The target is a gamma-butyrobetaine hydroxylase-like N-terminal domain-containing protein from Halomonas: MTAIANSREHLRHTIAPPDGVHLNRRTREVEIRWPDGRTDRLACLTLRAACACSSCLHAKRSGRLALYDADITVVNAKPFGVSGLQLFFSDGHSRGVFPWAYLRELGGAE

The starting design is a 73-residue minibinder: GLSPYQEYVRNPDEIERNLDRAERGAMIEIPLKASPNKKVVLFMGGTWLVDDKGDNIYIRPISAREAIDLINQ

Modelled complex:
């Protein structure tokens, strides 16, 4: 599982998958409905900046500043087993598998 | 285009190859005949219904029984 190796801690804290995920390409949001009734809306730019795949983590550890288009979108989303959601971004980045626990943490950030 | 995670099996003779690929993250997608925008996705123990309506994509978990019913109409 090359793409999710850098999110191992979130995978070890597995939570039940959501009841539904809705990707809206026009509003550039991913909406997640959790089994406890909470609904989170995550901007595609937030998700791109939060990508924790090996390439993204390496760039952050190297001190590189990431530059993303202001209008970046998620062009596709696919379930990744029971563990998380793979996101395909408009900049061609698709290595990011977001564990459900990580997505819930992102939705809870203030 | 297809990613390495977007493979699917439509006939039984492919199952053994796809099981070998599943250790490397293979994804099985089964388009629904009755609903051309919908597919069942089997991947690493997860069973999902994906409804791709262009600008809106809906994804939800389904049971194995529901998946079989949808595939068979």
């Amino acid at each position: 599982m090359t793409a999710i190796a850098n999110s191992r801690e979130h995978l070890r804290h597995t939570i039940a998958p959501p009841d539904g995920v809705h990707l809206n390409r026009r509003t550039r949001e991913v909406e997640i409905r959790w089994p406890d009734g909470r609904t989170d809306r995550l901007a595609c730019l937030t998700l791109r900046a939060a990508c924790a795949c090996s390439s993204c983590l390496h760039a952050k550890r190297s001190g590189r500043l990431a530059l993303y288009d202001a209008d970046i979108t998620v062009v596709n989303a696919k379930p990744f087993g029971v563990s998380g959601l793979q996101l395909f971004f408009s900049d061609g980045h698709s290595r990011g598998v977001f564990p459900w626990a990580y997505l819930r943490e992102l939705g809870g950030a203030e | 285009g297809l990613s390495p995670y977007q493979e699917y099996v439509r006939n039984p003779d492919e199952i053994e190859r796809n099981l070998d690929r599943a250790e490397r993250g293979a994804m099985i997608e089964i388009p629904l005949k009755a609903s051309p925008n919908k597919k069942v996705v089997l991947f690493m123990g997860g069973t999902w219904l994906v409804d791709d309506k262009g600008d809106n994509i809906y994804i939800r978990p389904i049971s194995a029984r529901e998946a079989i019913d949808l595939i068979n109409q």

At the site, the binder's fourth strand pairs with a target strand, Ile57 and Ile59 making backbone hydrogen bonds to target Leu23 and Val21. Nearby, binder Val41, Phe43 and Trp48 cover the patch around target Pro79 and Phe80. All structures and binding changes here are computed rather than measured.

The first candidate has valine in place of Lys39, threonine in place of Arg60 and serine in place of Asp69. Only Arg60 reaches the target, grazing its Asp19 and Gly20. Does the binder gain or lose affinity?

It is predicted to gain, and becomes the current lead. The new side chains add no contacts, but binder Val50 now meets target Pro79, and binder Asp52 forms a salt bridge with target Arg25. The benefit seems indirect.

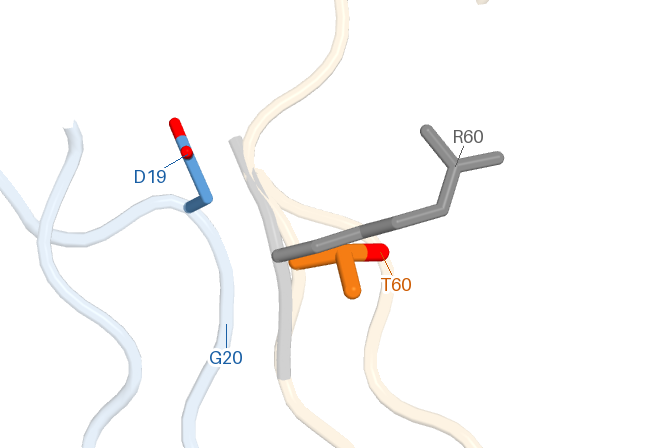
Threonine in place of Arg60, with the old side chain gray, the new one orange, and target Asp19 and Gly20 blue. Dashes in these pictures mark polar contacts in a single prediction; the discussion ignores those that don't recur across predictions.

Binder Glu29 pairs with target Lys78, Asp55 contacts target Arg25 and Arg26, and Tyr58 rests against target His22. Would you expect lysine, glutamate and arginine in their respective places to destabilise the complex?

Yes, the predicted loss is large. Glu55 and Arg58 retain some contact, but the salt bridge to target Lys78 disappears. Putting one lysine near another plausibly contributes.

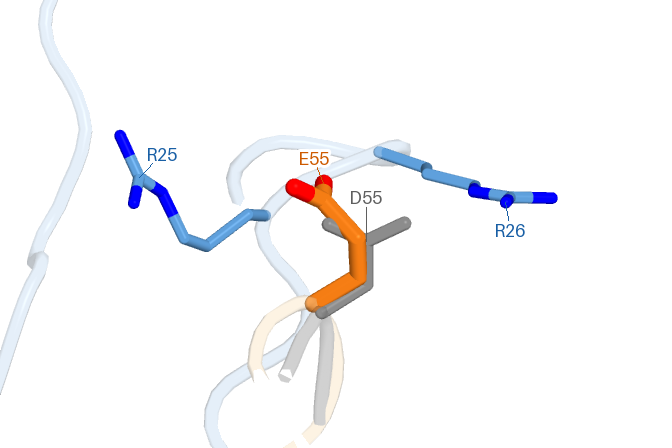
Glutamate in place of Asp55, beside target Arg25 and Arg26.

Would binding be better or worse with arginine in place of the noncontacting Gly1, glycine in place of Asp55 beside target Arg25, and phenylalanine in place of Tyr58 against target His22?

Better, by prediction, and all three carry forward. Gly55 gives up a backbone hydrogen bond, while Phe58 stays against target His22. The binder shifts, bringing its Tyr5 onto target Ala52, Pro99 and Tyr102. This foothold for the first helix may outweigh the lost polar contacts.

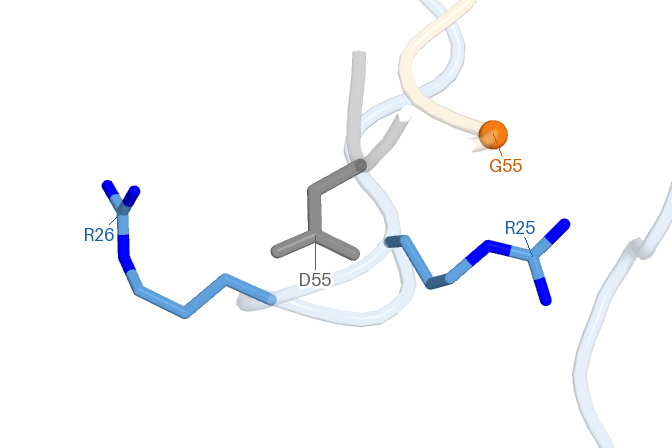
Glycine in place of Asp55, beside target Arg25 and Arg26.

In that helix, Arg10 lies against target His10, sharing a backbone hydrogen bond, but also sits near the positive target Arg12. What is your verdict on glutamate in place of Arg10: tighter, looser or the same?

Much looser, as modelled. Glu10 finds no steady partner, the binder moves, and its Tyr5 loses its foothold. Arginine's fit apparently matters more than relieving charge repulsion.

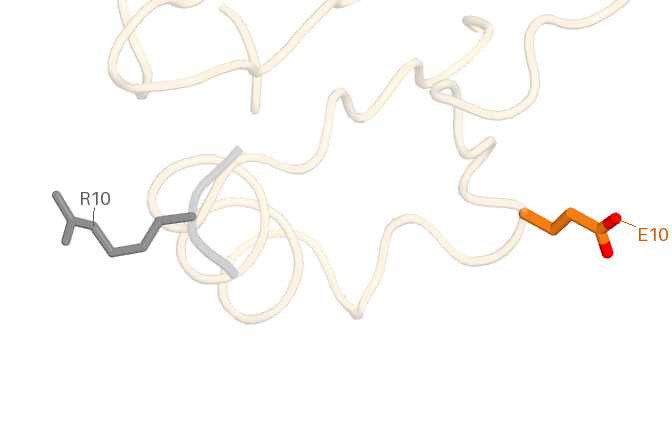
Glutamate in place of Arg10, with the old binder laid onto the new pose.

Binder Leu2 has no steady contact, Leu19 nestles among target Phe80, Gln86, Arg95 and Val97, and binder Phe58 touches target His22. Do alanine, valine and leucine in their respective places make the binder stickier?

No, it is predicted to be far less sticky. Leu58 still touches target His22, but Val19 loses all of leucine's partners. Valine is shorter and less comfortable in a helix, making it a likely contributor.

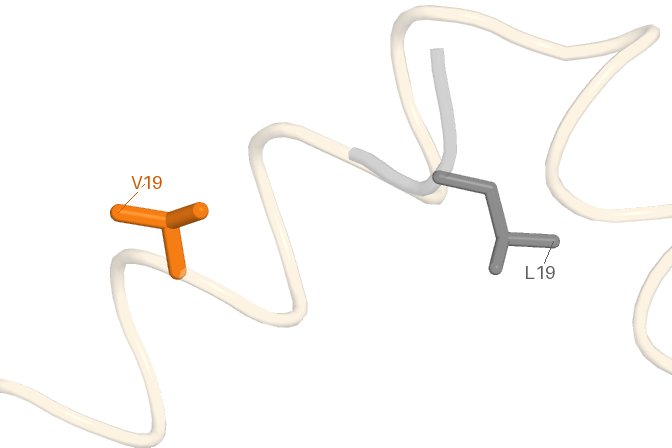
Valine in place of Leu19, with the old binder laid onto the new pose.

Next come glutamate in place of Gln6, whose backbone bonds to target Arg12; glutamate in place of Met27, against target Lys78; and methionine in place of Ile57, against target Leu23 and Asn76. Is affinity gained or lost?

Predicted affinity falls. Met57 preserves the strand pairing, but Glu6 loses its bond and Glu27 only skims target Lys78. Opposite charges do not guarantee a salt bridge.

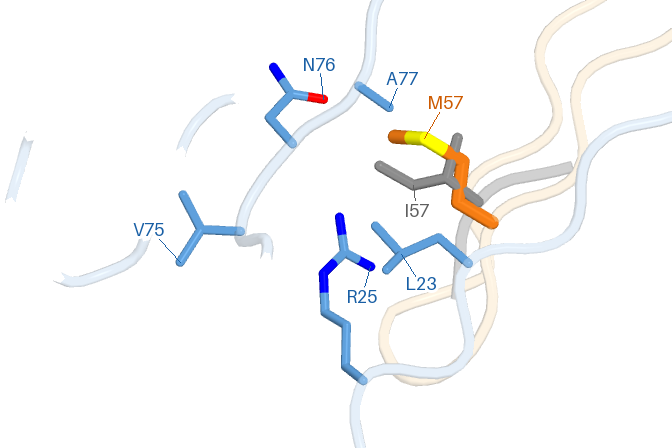
Methionine in place of Ile57, near target Leu23, Asn76 and Ala77.

Binder Val9 brushes target Pro99 and residues 10 to 12, Glu23 pairs with target Arg95, and Phe43 leans on target Phe80. Would isoleucine, aspartate and leucine in their respective places destabilise the complex?

Yes, severely, in the prediction. Leu43 still meets target Phe80, but Asp23 loses the salt bridge, perhaps for lack of reach. The blame cannot be divided from this candidate alone.

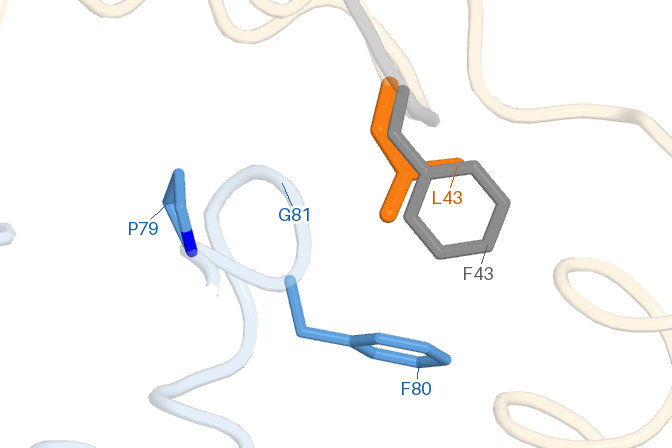
Leucine in place of Phe43, beside target Pro79, Phe80 and Gly81.

Consider glutamate in place of Leu19, tryptophan in place of Val41 and lysine in place of Gly55. The originals sit against target Phe80, against Pro79 and lightly by Arg25, respectively. Is binding better or worse?

It is computed to be far worse, and no reliable arrangement emerges from which to read contacts. Burying a charge and crowding target Pro79 are both plausible causes.

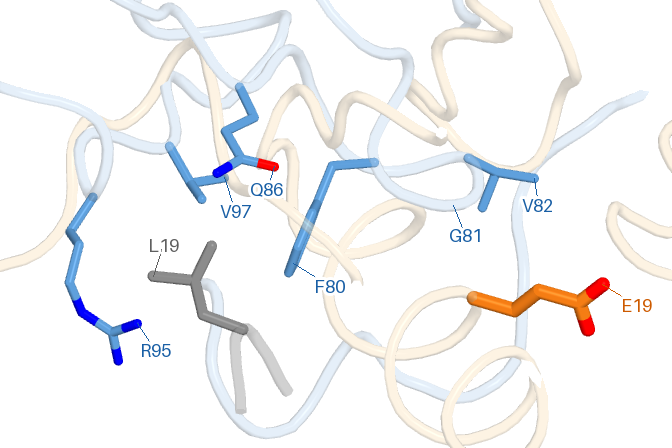
Glutamate in place of Leu19, laid onto the earlier pose near target Phe80, Gln86, Arg95 and Val97.

Binder Glu29 pairs with target Lys78, Met44 lightly touches the area around target Val82, and Ile57 bonds to target Leu23. With tyrosine, isoleucine and tyrosine in their respective places, is binding tighter, looser or unchanged?

Far looser is the prediction, with the binder's placement too uncertain to interpret. Removing the negative charge or adding bulk along the paired strand could be responsible.

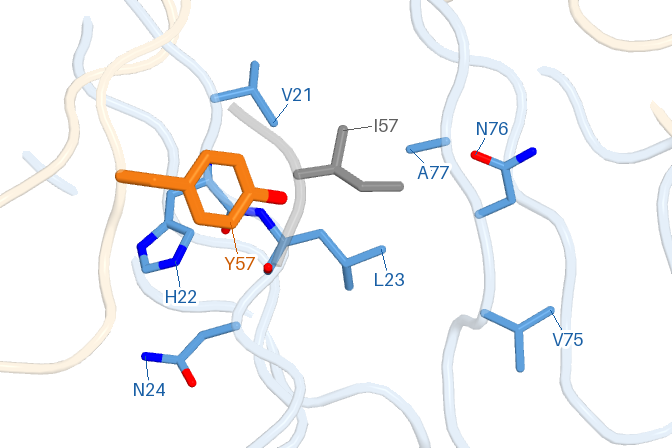
Tyrosine in place of Ile57, laid onto the earlier pose near target Leu23, Asn76 and Ala77.

Does glutamine in place of Leu19, alone in the niche by target Phe80 and Val97, make the binder stickier?

No, much less sticky, as modelled. Gln19 holds no steady contact, the pose shifts, and binder Ile15 and Asn18 lose contacts too. Glutamine has the length but is polar, so this niche seems to need hydrophobicity as well as reach.

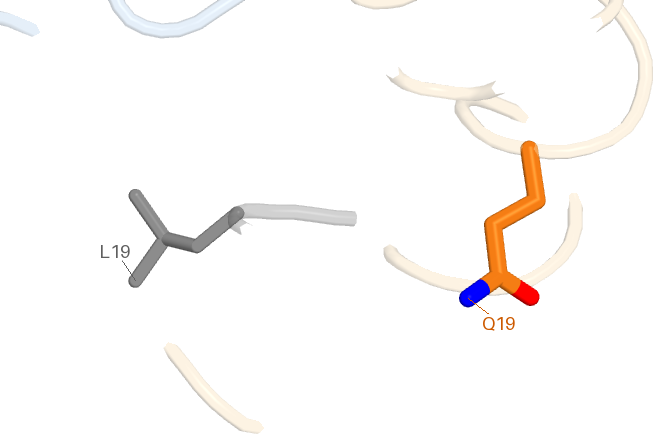
Glutamine in place of Leu19, with the old binder laid onto the new pose.

Leucine in place of Phe43, the ring against target Phe80, now appears by itself. Does it gain or lose affinity?

It loses heavily in predicted affinity. Leu43 keeps the contact, yet the binder shifts and its Tyr5 leaves target Ala52 and Pro99. The aromatic ring may help set the whole binder's orientation.

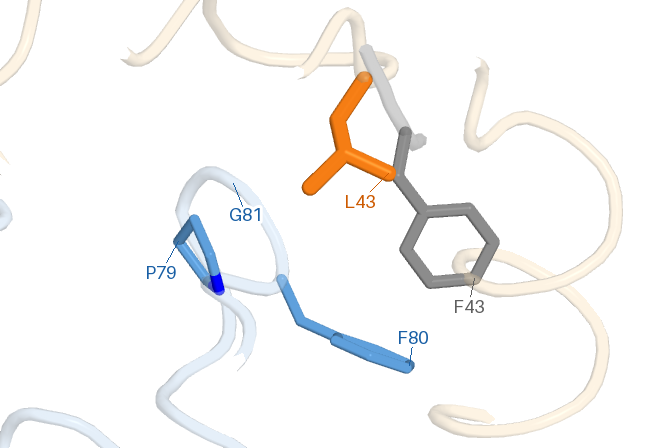
Leucine in place of Phe43, with target Pro79, Phe80 and Gly81.

Binder Asn11 shares a backbone bond with target His10, Phe43 meets target Phe80, and Gly54 grazes target Arg25. Would you expect leucine, serine and glutamine in their respective places to destabilise the complex?

Yes, it is predicted to be less stable. Leu11 and Ser43 lose those partners, while binder Glu23 and Met27 move against target Phe80. That rearrangement may partly compensate for the missing ring.

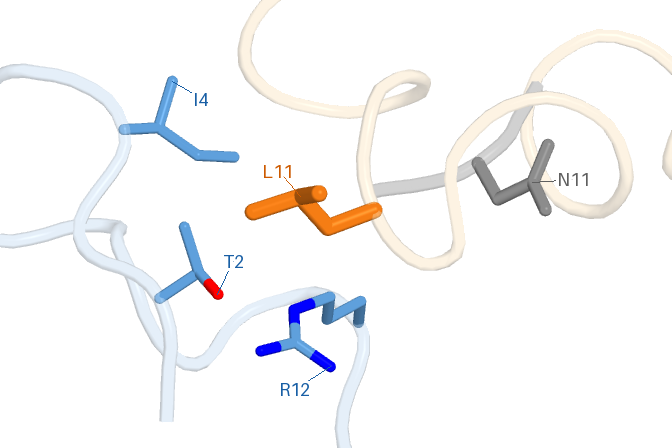
Leucine in place of Asn11 near target Thr2, Ile4 and Arg12, with the old binder laid onto the new pose.

Pro12, in the binder's first helix, has no steady target contact. Would binding be better or worse with methionine in its place?

Better, by prediction, and this becomes the current lead. Met12 reaches target Cys53 and Ser54, while binder Tyr8 gains a hydrogen bond to the backbone of target Val97. The longer side chain probably fills unused space, and removing proline may also relax the helix.

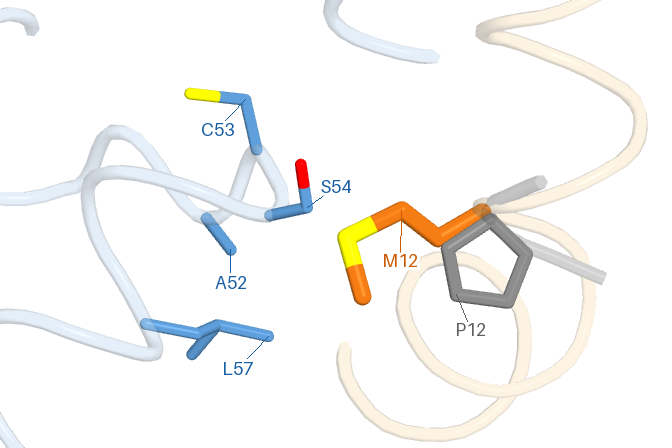
Methionine in place of Pro12, near target Ala52, Cys53, Ser54 and Leu57.

Binder Val9 now rests against target Leu57. What is your verdict on serine in place of Val9: tighter, looser or the same?

Much looser, as computed. Ser9 hardly reaches the leucine, and binder Glu16 trades its packing against target Ser54 for a salt bridge with target Arg95. A small polar group seems a poor match for this greasy spot.

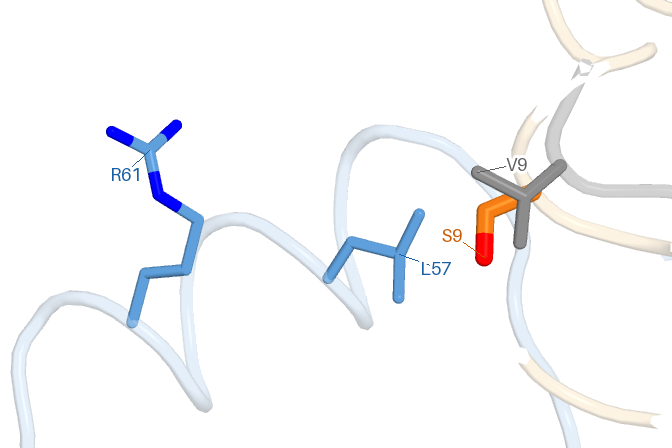
Serine in place of Val9, near target Leu57 and Arg61.

Binder Tyr5 touches target Ala52 and Tyr102, while binder Ile57 and Ile59 pair with the target strand. Do leucine in place of both Tyr5 and Ile57, and tryptophan in place of Ile59, make the binder stickier?

No, it is expected to be far less sticky. Leu5 keeps only target Tyr102. Trp59 meets target Val21, Pro79 and Leu85, but both strand positions lose their backbone hydrogen bonds, suggesting that the new shapes pry the strands apart.

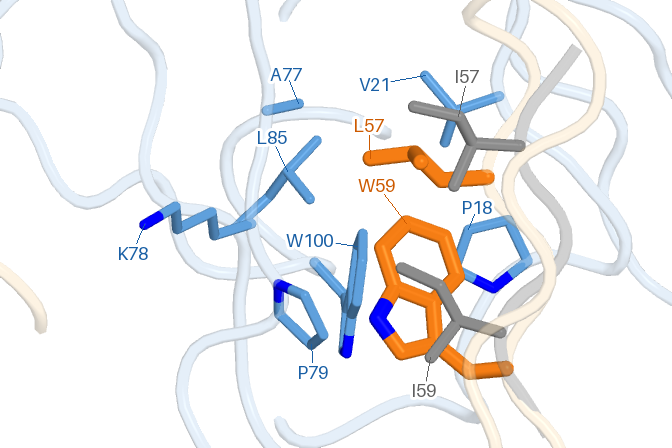
Tryptophan in place of Ile59 and leucine in place of Ile57 near target Val21, Pro79 and Leu85, with the old binder laid onto the new pose.

Take asparagine in place of Tyr5, against target Ala52 and Tyr102; tryptophan in place of Ile15, against target Val97; and tyrosine in place of Thr60, skimming target Asp19 and Gly20. Is affinity gained or lost?

Predicted affinity drops sharply. Tyr60 stays peripheral, but Asn5 and Trp15 hold no steady contacts, and binder Pro4 comes away as the pose shifts. The first helix appears to be partly unseated.

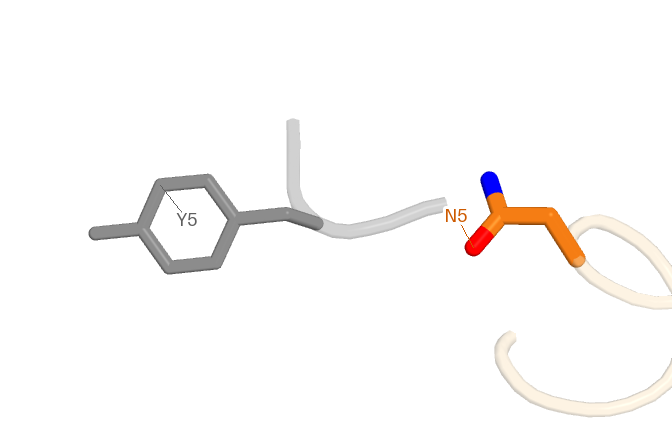
Asparagine in place of Tyr5, with the old binder laid onto the new pose.

The best design carries Arg1, Met12, Val39, Gly55, Phe58, Thr60 and Ser69, and is predicted to bind far better than the start, with a confidently modelled interface: RLSPYQEYVRNMDEIERNLDRAERGAMIEIPLKASPNKVVVLFMGGTWLVDDKGGNIFITPISAREAISLINQ

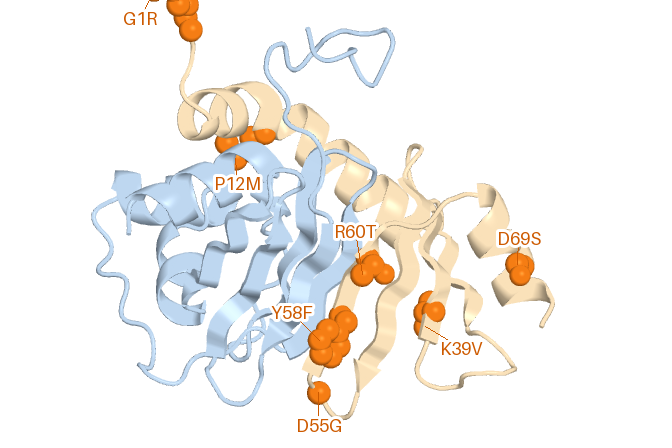
The final complex, with the target pale blue, the binder pale orange and side chains that differ from the start as orange spheres.

For this target, the predictions favor a strand paired with its Val21 and Leu23, carrying isoleucines at binder positions 57 and 59. Alongside, they favor an aromatic Phe43 against target Phe80, with binder Val41, Trp48 and Val50 around target Pro79.

They also favor a helix with a nonpolar face: Tyr5 and Tyr8 by target Tyr102, Val9 by target Leu57, Met12 by target Cys53, and Leu19 between target Phe80 and Val97. Acidic binder residues complete the interface, Asp20 and Glu23 pairing with target Arg95, and Glu29 with target Lys78.

The clearest things to avoid, each tested alone, are polar replacements for Val9 or Leu19, leucine in place of Phe43 and glutamate in place of Arg10. Bulky aromatics at binder positions 57 and 59 also look unfavorable, though that evidence comes only from combined substitutions.